# Reading side-chain substitutions in a minibinder for chorismate mutase

The target is a chorismate mutase from Pseudomonadota, possibly a single domain of the protein, and the binder is a helical miniprotein of 80 residues.

Target sequence: MTSLQNPAGAEPGVTNPPVRRFKDPAVQPVAATLGELRERIDTLDAQIVQLLAQRALCVRDATRFKRDAFQVRAPERQAEVFRRVRQLAEQHADAFPGLPDIVEASYRTLVAGFVAAEGQLFEQTESIET

Starting binder: SGETLAEVLAEAREFAESLPPAERLLFLADLPRFERMVRRGAPHYSDEEYDRYAAAYGGNDPQMYDIYRRIIDFIRAAAQ

Predicted complex (target, then binder):
Amino acid sequence: MTSLQNPAGAEPGVTNPPVRRFKDPAVQPVAATLGELRERIDTLDAQIVQLLAQRALCVRDATRFKRDAFQVRAPERQAEVFRRVRQLAEQHADAFPGLPDIVEASYRTLVAGFVAAEGQLFEQTESIET
Amino acid sequence: SGETLAEVLAEAREFAESLPPAERLLFLADLPRFERMVRRGAPHYSDEEYDRYAAAYGGNDPQMYDIYRRIIDFIRAAAQ
């Protein structure tokens, strides 16, 4: 038994070779093993979280520019952000056609979380003397 | 006339269930902040300024606009 020793119901071994191939031979694999692939994903996730942490500091700082709680959310600006991130993702749609939808949905979720956080952070600020 | 802020907020949460999940989260994120504006203080804006905020939040969805406008009307009344 060689290629069929990956038993049903168990997670594939992290050192096992692939048991399937892309139907389109032009599609290039990115890893030789599941373990290597997971290391690449873990590295990417660490980088993504680092960038989100930087974005969070910008959200905190944005409260200093808001006159009132209506301005905590800027619906027109947020619509621009969603359009922009979809546009950026479209540059990669040839390799991954579903990416623009994934990116836009993800940004809508993270922006909602940041809006809630910014609203609470706004309560920790005070108006500069008029 | 006669509806309370709590009743409109309950309707807003029920309406939110009709939204796609990502849009639902963004809509729901506004509600606690708006409730605080009613309870703790609201800016003194003209009717035109309040109408502009209602339009900005409601966008092109008539039901969403109606819900935001009714909540913002409570904020406007609290500023009086």
């Amino acid at each position: 038994m060689t290629s069929l020793q990956n038993p049903a119901g168990a997670e594939p071994g992290v050192t096992n070779p692939p048991v399937r191939r892309f139907k389109d031979p032009a599609v290039q694999p990115v890893a030789a093993t599941l373990g290597e692939l997971r290391e690449r994903i873990d590295t990417l996730d660490a980088q993504i979280v680092q960038l989100l942490a930087q974005r969070a500091l910008c959200v905190r700082d944005a409260t200093r520019f808001k006159r009132d709680a209506f301005q905590v959310r800027a619906p027109e600006r947020q619509a621009e952000v969603f359009r922009r991130v979809r546009q950026l993702a479209e540059q990669h749609a040839d390799a991954f056609p579903g990416l623009p939808d994934i990116v836009e949905a993800s940004y809508r979720t993270l922006v909602a979380g940041f809006v809630a956080a910014e609203g609470q952070l706004f309560e920790q600020t005070e108006s500069i003397e008029t | 006339s006669g509806e309370t802020l709590a009743e409109v907020l309950a309707e807003a949460r029920e309406f939110a269930e009709s939204l796609p999940p990502a849009e639902r989260l963004l809509f729901l994120a506004d509600l606690p902040r708006f409730e605080r504006m009613v309870r703790r203080g609201a800016p003194h804006y003209s009717d035109e300024e309040y109408d502009r905020y209602a339009a900005a939040y409601g966008g092109n969805d008539p039901q969403m606009y109606d819900i935001y406008r009714r909540i913002i009307d409570f904020i406007r009344a609290a500023a009086q």

The site is mostly helical, spanning target residues from Asp68 to Gln78 and from Arg108 to Glu123. At the start, the binder's second helix lies against both stretches, while its third and fourth helices and a loop meet the first.

Nothing here is measured in the laboratory; all structures and binding outcomes are computed. Each trial alters the parent, the best design so far, and its substitutions carry forward only if the variant becomes the new parent.

## Trial 1: Ala42Gly

Does the Ala42Gly variant hold the target more tightly?

Result: Seemingly not; its predicted grip stays similar. Neither alanine nor glycine at this loop position makes lasting contact with the target, and the starting design remains the parent.

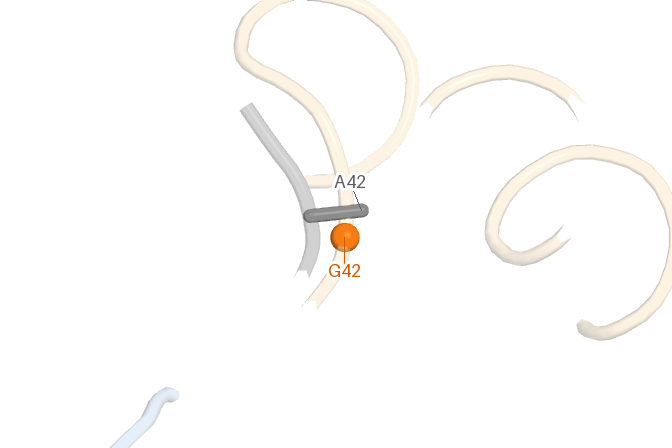
Ala42Gly, with the old side chain gray and the new orange; target residues, blue in close-ups, are too distant to appear here. The close-ups each come from a single predicted structure, whose polar contacts are dashed; the text follows the consensus of the predictions, so the two can differ.

## Trial 2: Tyr53Trp and Tyr57Val

How do Tyr53Trp and Tyr57Val affect complex formation?

Result: Complex formation is predicted to be favoured, and this variant becomes the parent. In the binder's third helix, Tyr53 rests against target Phe70. Tryptophan keeps that contact, reaches target Arg73 and Pro75, and hydrogen-bonds to the Arg73 backbone. Binder Val57 still touches Arg73 and Pro75 but gives up tyrosine's backbone hydrogen bonds. The indole plausibly takes over that bonding role, though neither substitution is tested alone.

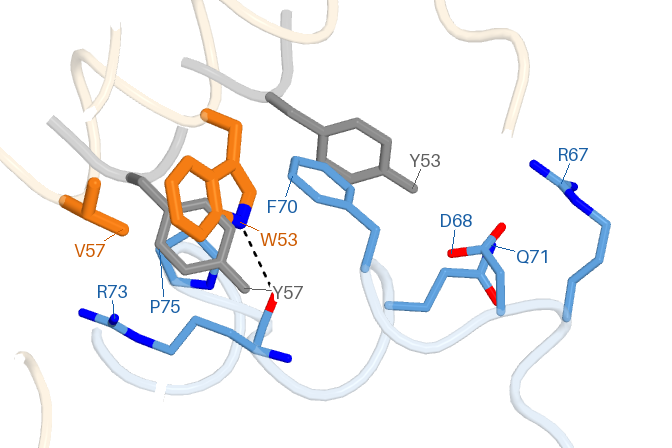
Tyr53Trp and Tyr57Val beside target Phe70, Arg73 and Pro75.

## Trial 3: Leu26Trp and Tyr45His

What binding is expected from Leu26Trp with Tyr45His, relative to the parent?

Result: Likely much impaired. In the parent, Leu26 of the second helix fits against target Arg73, Ala112 and Val115, while loop residue Tyr45 hydrogen-bonds to target Arg67, Asp68 and Gln71. The variant cannot be placed reliably, so crowding by tryptophan and histidine's shorter reach are only possible explanations.

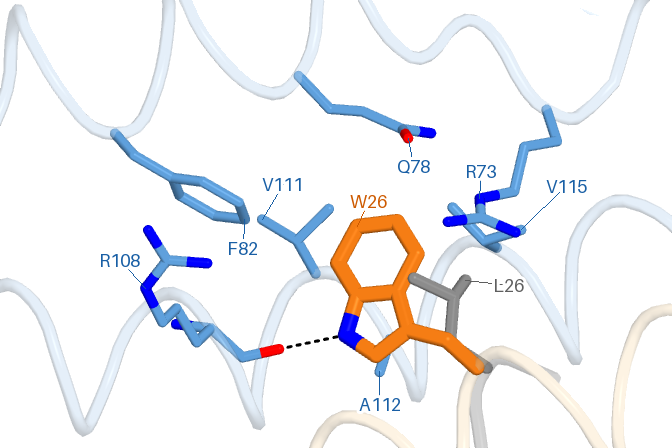
Leu26Trp among target Arg73, Phe82, Ala112 and Val115.

## Trial 4: Arg33Lys and Tyr45Asn

Do Arg33Lys and Tyr45Asn tighten the binder's hold?

Result: Seemingly not; the modelled hold loosens. The parent's Arg33, in the second helix, hydrogen-bonds to the backbone of target Ala69, and its Tyr45 lies against target Arg67, Asp68 and Phe70. Lysine preserves charge, but asparagine offers no ring for packing. That may matter, although the variant's binding geometry is uncertain.

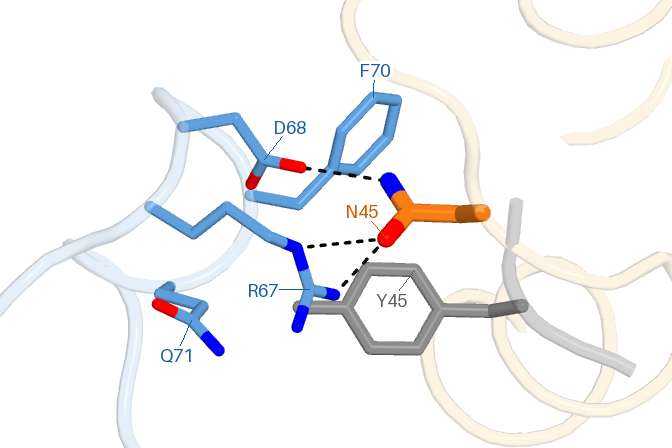
Tyr45Asn near target Arg67, Asp68, Phe70 and Gln71.

## Trial 5: Tyr50Arg and Trp53Phe

What do Tyr50Arg and Trp53Phe do to complex formation?

Result: It is predicted to be disfavoured. Tyr50, in the binder's third helix, leans on target Phe70, whereas arginine finds no stable partner. Binder Phe53 keeps tryptophan's packing partners but cannot donate its hydrogen bond to the target backbone. Either loss could contribute.

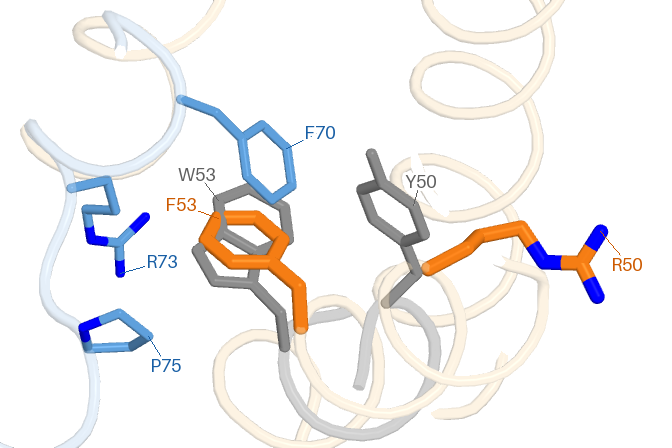
Tyr50Arg and Trp53Phe with target Phe70, Arg73 and Pro75.

## Trial 6: Arg33Leu and Met37Ala

How should binding with Arg33Leu and Met37Ala compare with the parent's?

Result: Likely impaired. Binder Leu33 still touches target Ala69 and Val72 but lacks arginine's backbone hydrogen bond. A helical turn away, Met37 covers target Ala69 and Phe70, while alanine only grazes Ala69. The bond from binder Tyr68 to target Arg73 also disappears.

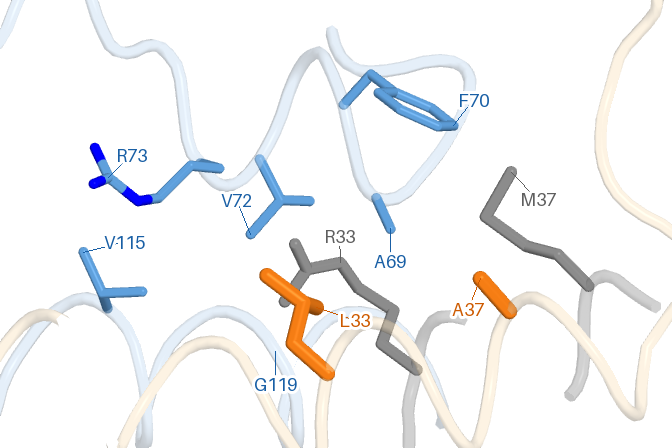
Arg33Leu and Met37Ala facing target Ala69, Phe70 and Val72.

## Trial 7: Phe34Glu and Met37Leu

Does the binder grip more firmly with Phe34Glu and Met37Leu?

Result: Seemingly not; its predicted grip loosens greatly. Both original side chains extend from the second helix onto target Phe70. No dependable arrangement emerges for the variant, but burying a carboxylate against that ring would probably be costly.

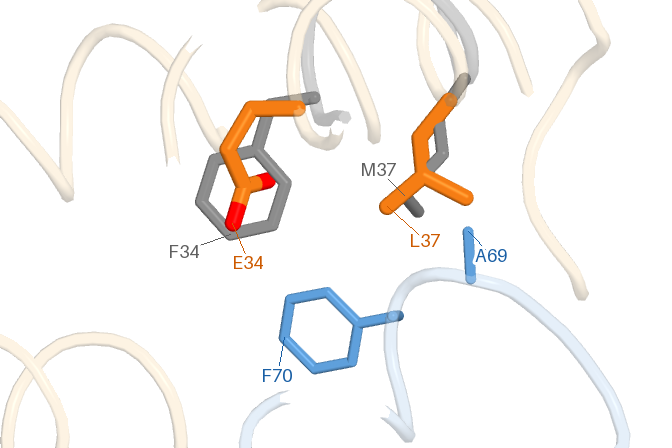
Phe34Glu and Met37Leu overlaid on the parent's pose, beside target Ala69 and Phe70.

## Trial 8: Leu26Phe and Tyr45Asn

How does complex formation respond to Leu26Phe and Tyr45Asn?

Result: It is predicted to be less favourable. Binder Phe26 gains target Gln78, Phe82 and Val111 as neighbours while losing Val115. Binder Asn45 bonds to target Arg67 but loses tyrosine's packing and its bonds to Asp68 and Gln71. The loop's losses may outweigh any benefit from the broader contact at position 26.

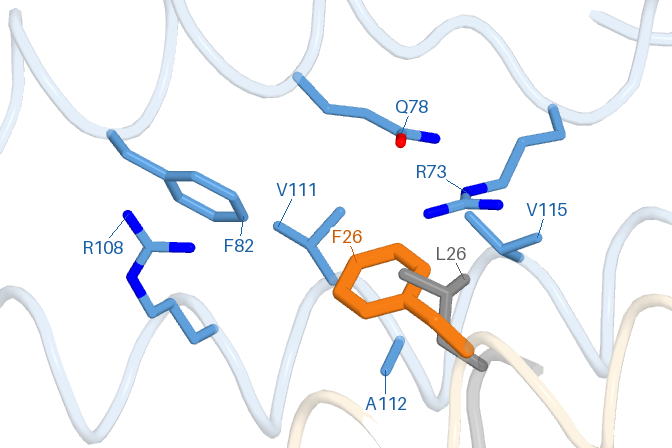
Leu26Phe among target Arg73, Gln78, Phe82, Val111 and Ala112.

## Trial 9: Asp30Ser and Arg52Ala

What is the expected effect of Asp30Ser and Arg52Ala on binding?

Result: Likely far weaker than the parent's. Asp30, in the binder's second helix, forms a salt bridge with target Arg73, whereas Arg52 in the third has no persistent contact. Losing the bridge is the more obvious suspect, but the changes come together and the variant's placement is unresolved.

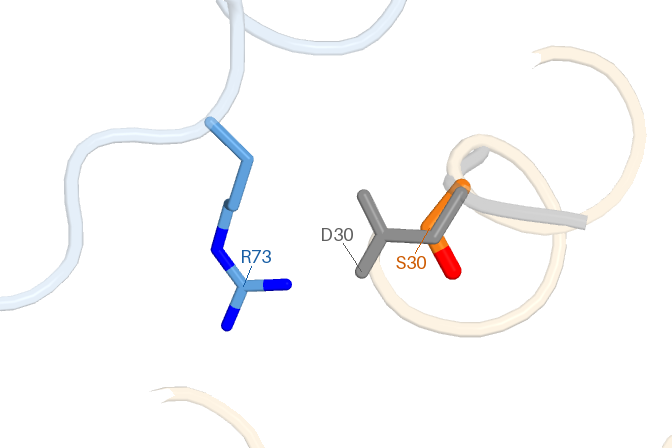
Asp30Ser overlaid on the parent's pose, next to target Arg73.

## Trial 10: Phe27Leu

Does Phe27Leu give a tighter hold on the target?

Result: Seemingly yes; the predicted hold tightens, and this variant becomes the parent. Neither side chain at this second-helix position steadily touches the target, although binder Leu25 now meets target Ala116. Direct contacts do not explain the gain; the helix may settle differently.

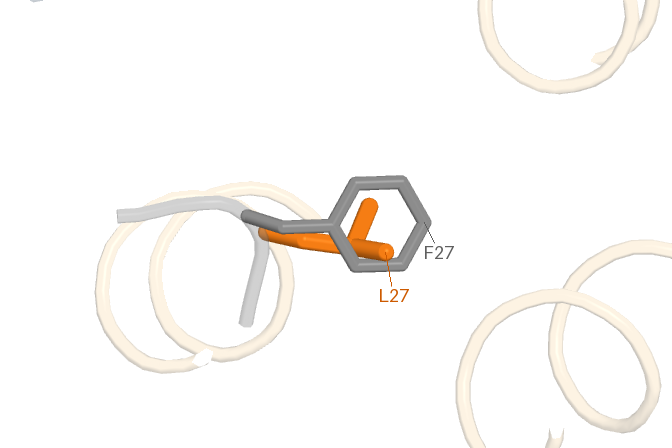
Phe27Leu, with no target residue near enough to draw.

## Trial 11: Ala22Asn and Trp53Phe

What happens to complex formation with Ala22Asn and Trp53Phe?

Result: It is predicted to be strongly disfavoured. In the second helix, Asn22 trades alanine's contact with target Arg108 for a hydrogen bond to Thr109 and packing against Thr109 and Ala112. Binder Phe53 loses the bond to the target backbone. Bonds from binder Tyr45 to target Arg67 and binder Tyr68 to target Arg73 also vanish.

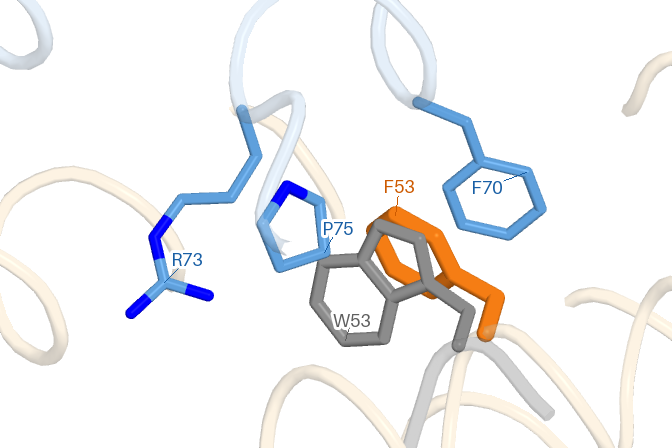
Trp53Phe against target Phe70, Arg73 and Pro75.

## Trial 12: Phe34Arg

How is Phe34Arg expected to bind, compared with the parent?

Result: Likely far more weakly. The substitution removes a ring that lies against target Phe70, and no trustworthy bound arrangement is found. Together with the earlier glutamate variant, this suggests that position 34 needs a nonpolar side chain and tolerates neither charge.

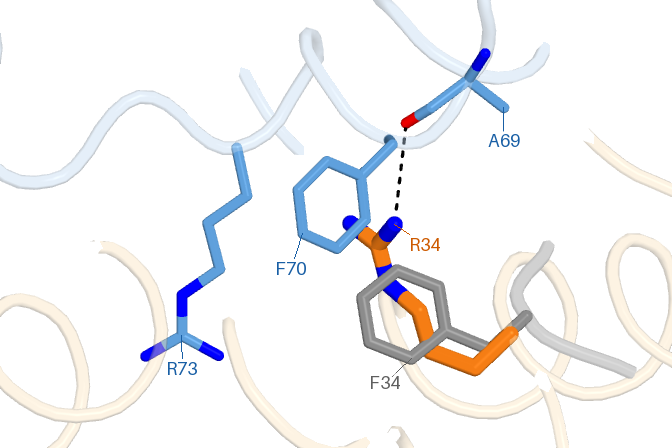
Phe34Arg near target Ala69, Phe70 and Arg73.

## Trial 13: Arg33Leu and Met37Ala

Do Arg33Leu and Met37Ala strengthen the grip now that the parent carries Leu27?

Result: Seemingly not; the computed grip loosens again. Binder Leu33 gives up the backbone bond to target Ala69, this time lying against Ala69, Gly119 and Glu123. Binder Ala37 makes no lasting contact, leaving target Phe70 without methionine's cover.

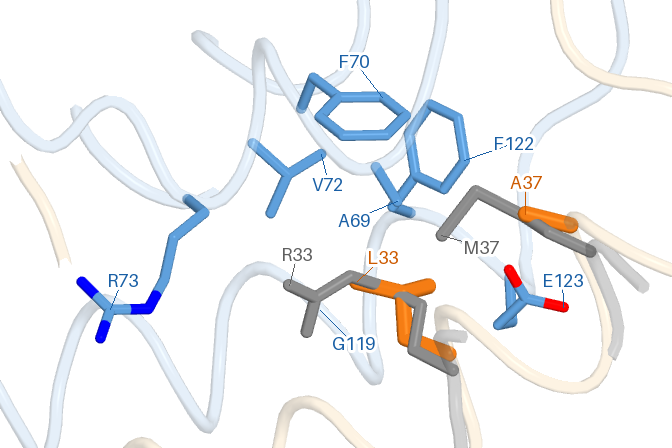
Arg33Leu and Met37Ala with target Ala69, Phe70, Gly119 and Glu123.

## Trial 14: Glu23Arg and Tyr68Trp

How do Glu23Arg and Tyr68Trp influence complex formation?

Result: It is predicted to be disfavoured. Glu23, in the binder's second helix, only brushes target Arg108, and arginine there finds no steady partner. In the fourth helix, tryptophan loses Tyr68's hydrogen bond to target Arg73. Tyrosine's hydroxyl can accept a bond from arginine, so its removal is the likelier cause.

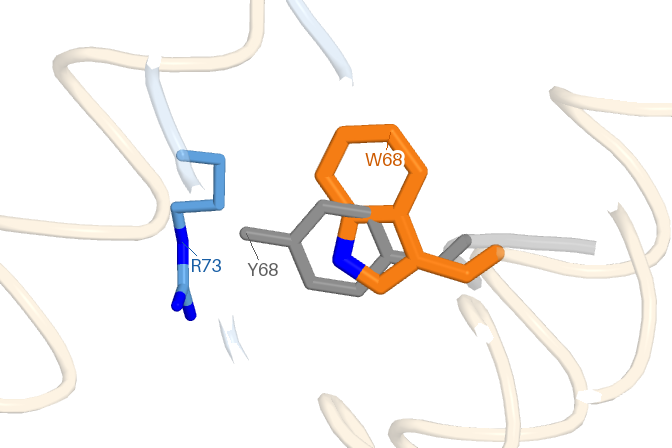
Tyr68Trp beside target Arg73.

## Trial 15: Ala22Gln and Leu26Gln

Where should Ala22Gln and Leu26Gln leave binding, relative to the parent?

Result: Likely comparable, so the parent stays. Binder Gln22 touches target Arg108 as alanine does. Binder Gln26 keeps target Arg73 and Ala112, loses Val115 and hydrogen-bonds to Gln78. That bond may offset losses elsewhere, including binder Leu25's packing and the salt bridge from binder Arg36 to target Glu123.

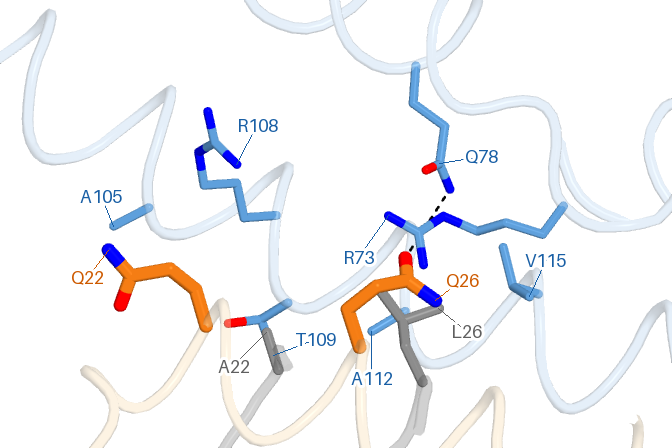
Ala22Gln and Leu26Gln near target Arg73, Gln78, Arg108 and Ala112.

## Trial 16: Ala22Asn and Arg33Leu

Does pairing Ala22Asn with Arg33Leu make the binder hold on more tightly?

Result: Seemingly yes; predicted binding improves, and this variant becomes the parent. Binder Asn22 leaves target Arg108 to bond with Thr109, while binder Leu33 exchanges arginine's backbone bond for packing across target Ala69, Gly119 and Glu123. Both substitutions appear earlier in variants predicted to bind less well, which casts suspicion on their partners there, Trp53Phe and Met37Ala. Their separate contributions remain unknown.

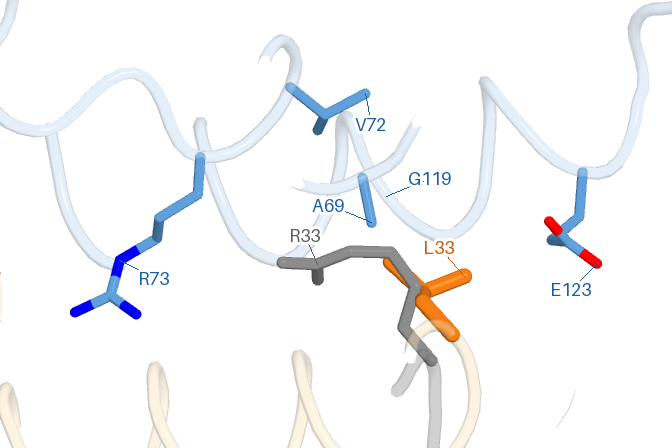
Arg33Leu between target Ala69, Gly119 and Glu123.

## Trial 17: Met37Ala and Trp53Phe

What do Met37Ala and Trp53Phe mean for complex formation?

Result: It is predicted to be disfavoured. Binder Ala37 no longer reaches target Phe70. Binder Phe53 retains its packing but lacks tryptophan's hydrogen bond, which in this parent goes to the Phe70 backbone. Both losses fit the earlier trials.

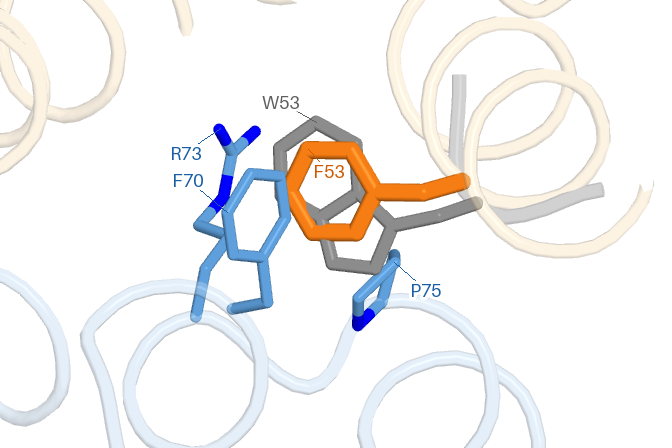
Trp53Phe beside target Phe70, Arg73 and Pro75.

## Trial 18: Tyr50Phe and Arg52Pro

What binding outcome is expected for Tyr50Phe with Arg52Pro?

Result: Likely severely impaired relative to the parent. Binder Phe50 still meets target Phe70. Binder Arg52, however, now forms a salt bridge with target Glu76, which proline hardly reaches. Proline may also distort the third helix, and binder Pro43 loses contact with target Asp68 and Phe70.

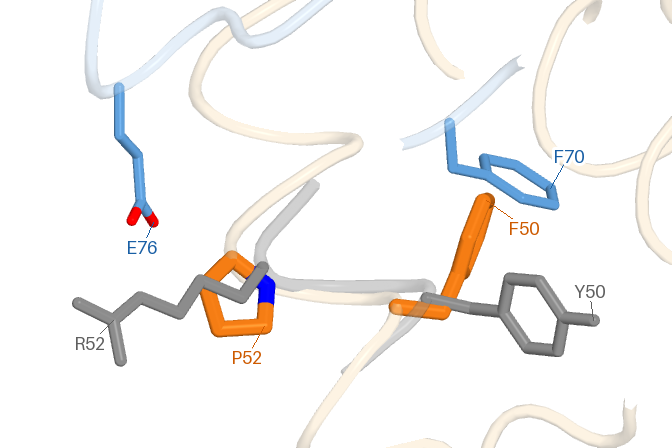
Tyr50Phe and Arg52Pro with target Phe70 and Glu76.

## Trial 19: Asn22Tyr and Trp53Tyr

Is the target held more tightly after Asn22Tyr and Trp53Tyr?

Result: Seemingly not; the predicted hold is much looser. The parent's Asn22 bonds to target Thr109, and its Trp53 to the backbone of target Phe70. Tyrosine would place its polar group differently at both positions, but without a reliable model of this complex the explanation is tentative.

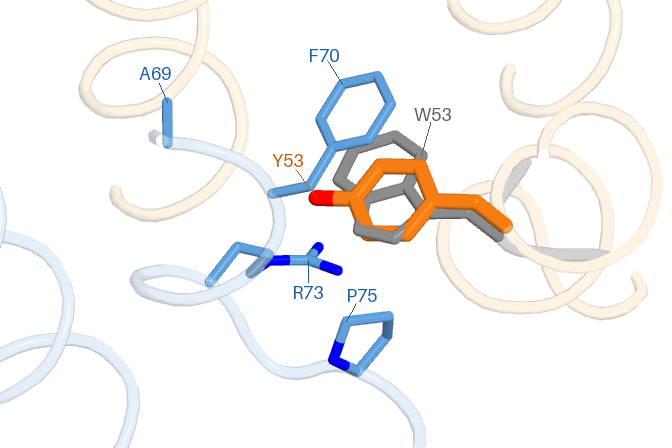
Trp53Tyr near target Ala69, Phe70, Arg73 and Pro75.

## The resulting design

The best design comes from trial 16 and carries Ala22Asn, Phe27Leu, Arg33Leu, Tyr53Trp and Tyr57Val. It is predicted to bind far better than the starting binder, and its interface is modelled with confidence.

Final binder: SGETLAEVLAEAREFAESLPPNERLLLLADLPLFERMVRRGAPHYSDEEYDRWAAAVGGNDPQMYDIYRRIIDFIRAAAQ

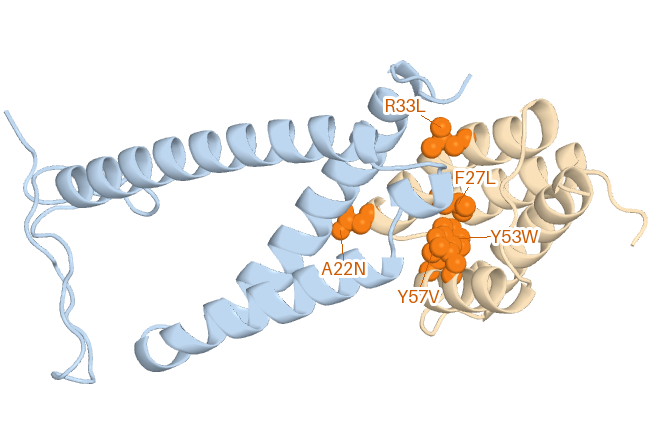
The whole final complex, with the target pale blue, the binder pale orange and side chains that differ from the start as orange spheres.

## What this target wants from a binder

The predictions favour a nonpolar enclosure around target Phe70, built from binder Phe34, Met37, Pro43, Tyr45, Tyr50, Trp53, Ile72 and Ile75. Tryptophan at 53, introduced alongside Val57, appears useful because it combines broad packing with a hydrogen bond to the target backbone.

Around that core, the favoured designs supply matched polar partners: binder Asp30 and Tyr68 for target Arg73, binder Tyr45 for target Asp68, and binder Arg36 and Arg52 for target Glu123 and Glu76, respectively. Along the target stretch from Thr109 to Glu123, the predictions favour binder Asn22 together with Leu33, with Leu25, Leu26 and Ala29 packing between them. They also prefer leucine to phenylalanine at 27, despite its lack of direct contact.

The predictions argue most directly against charge at binder position 34. Paired substitutions further suggest avoiding a shortened side chain at 37, proline within the third helix, and replacement of Asp30, Tyr45, Trp53 or Tyr68.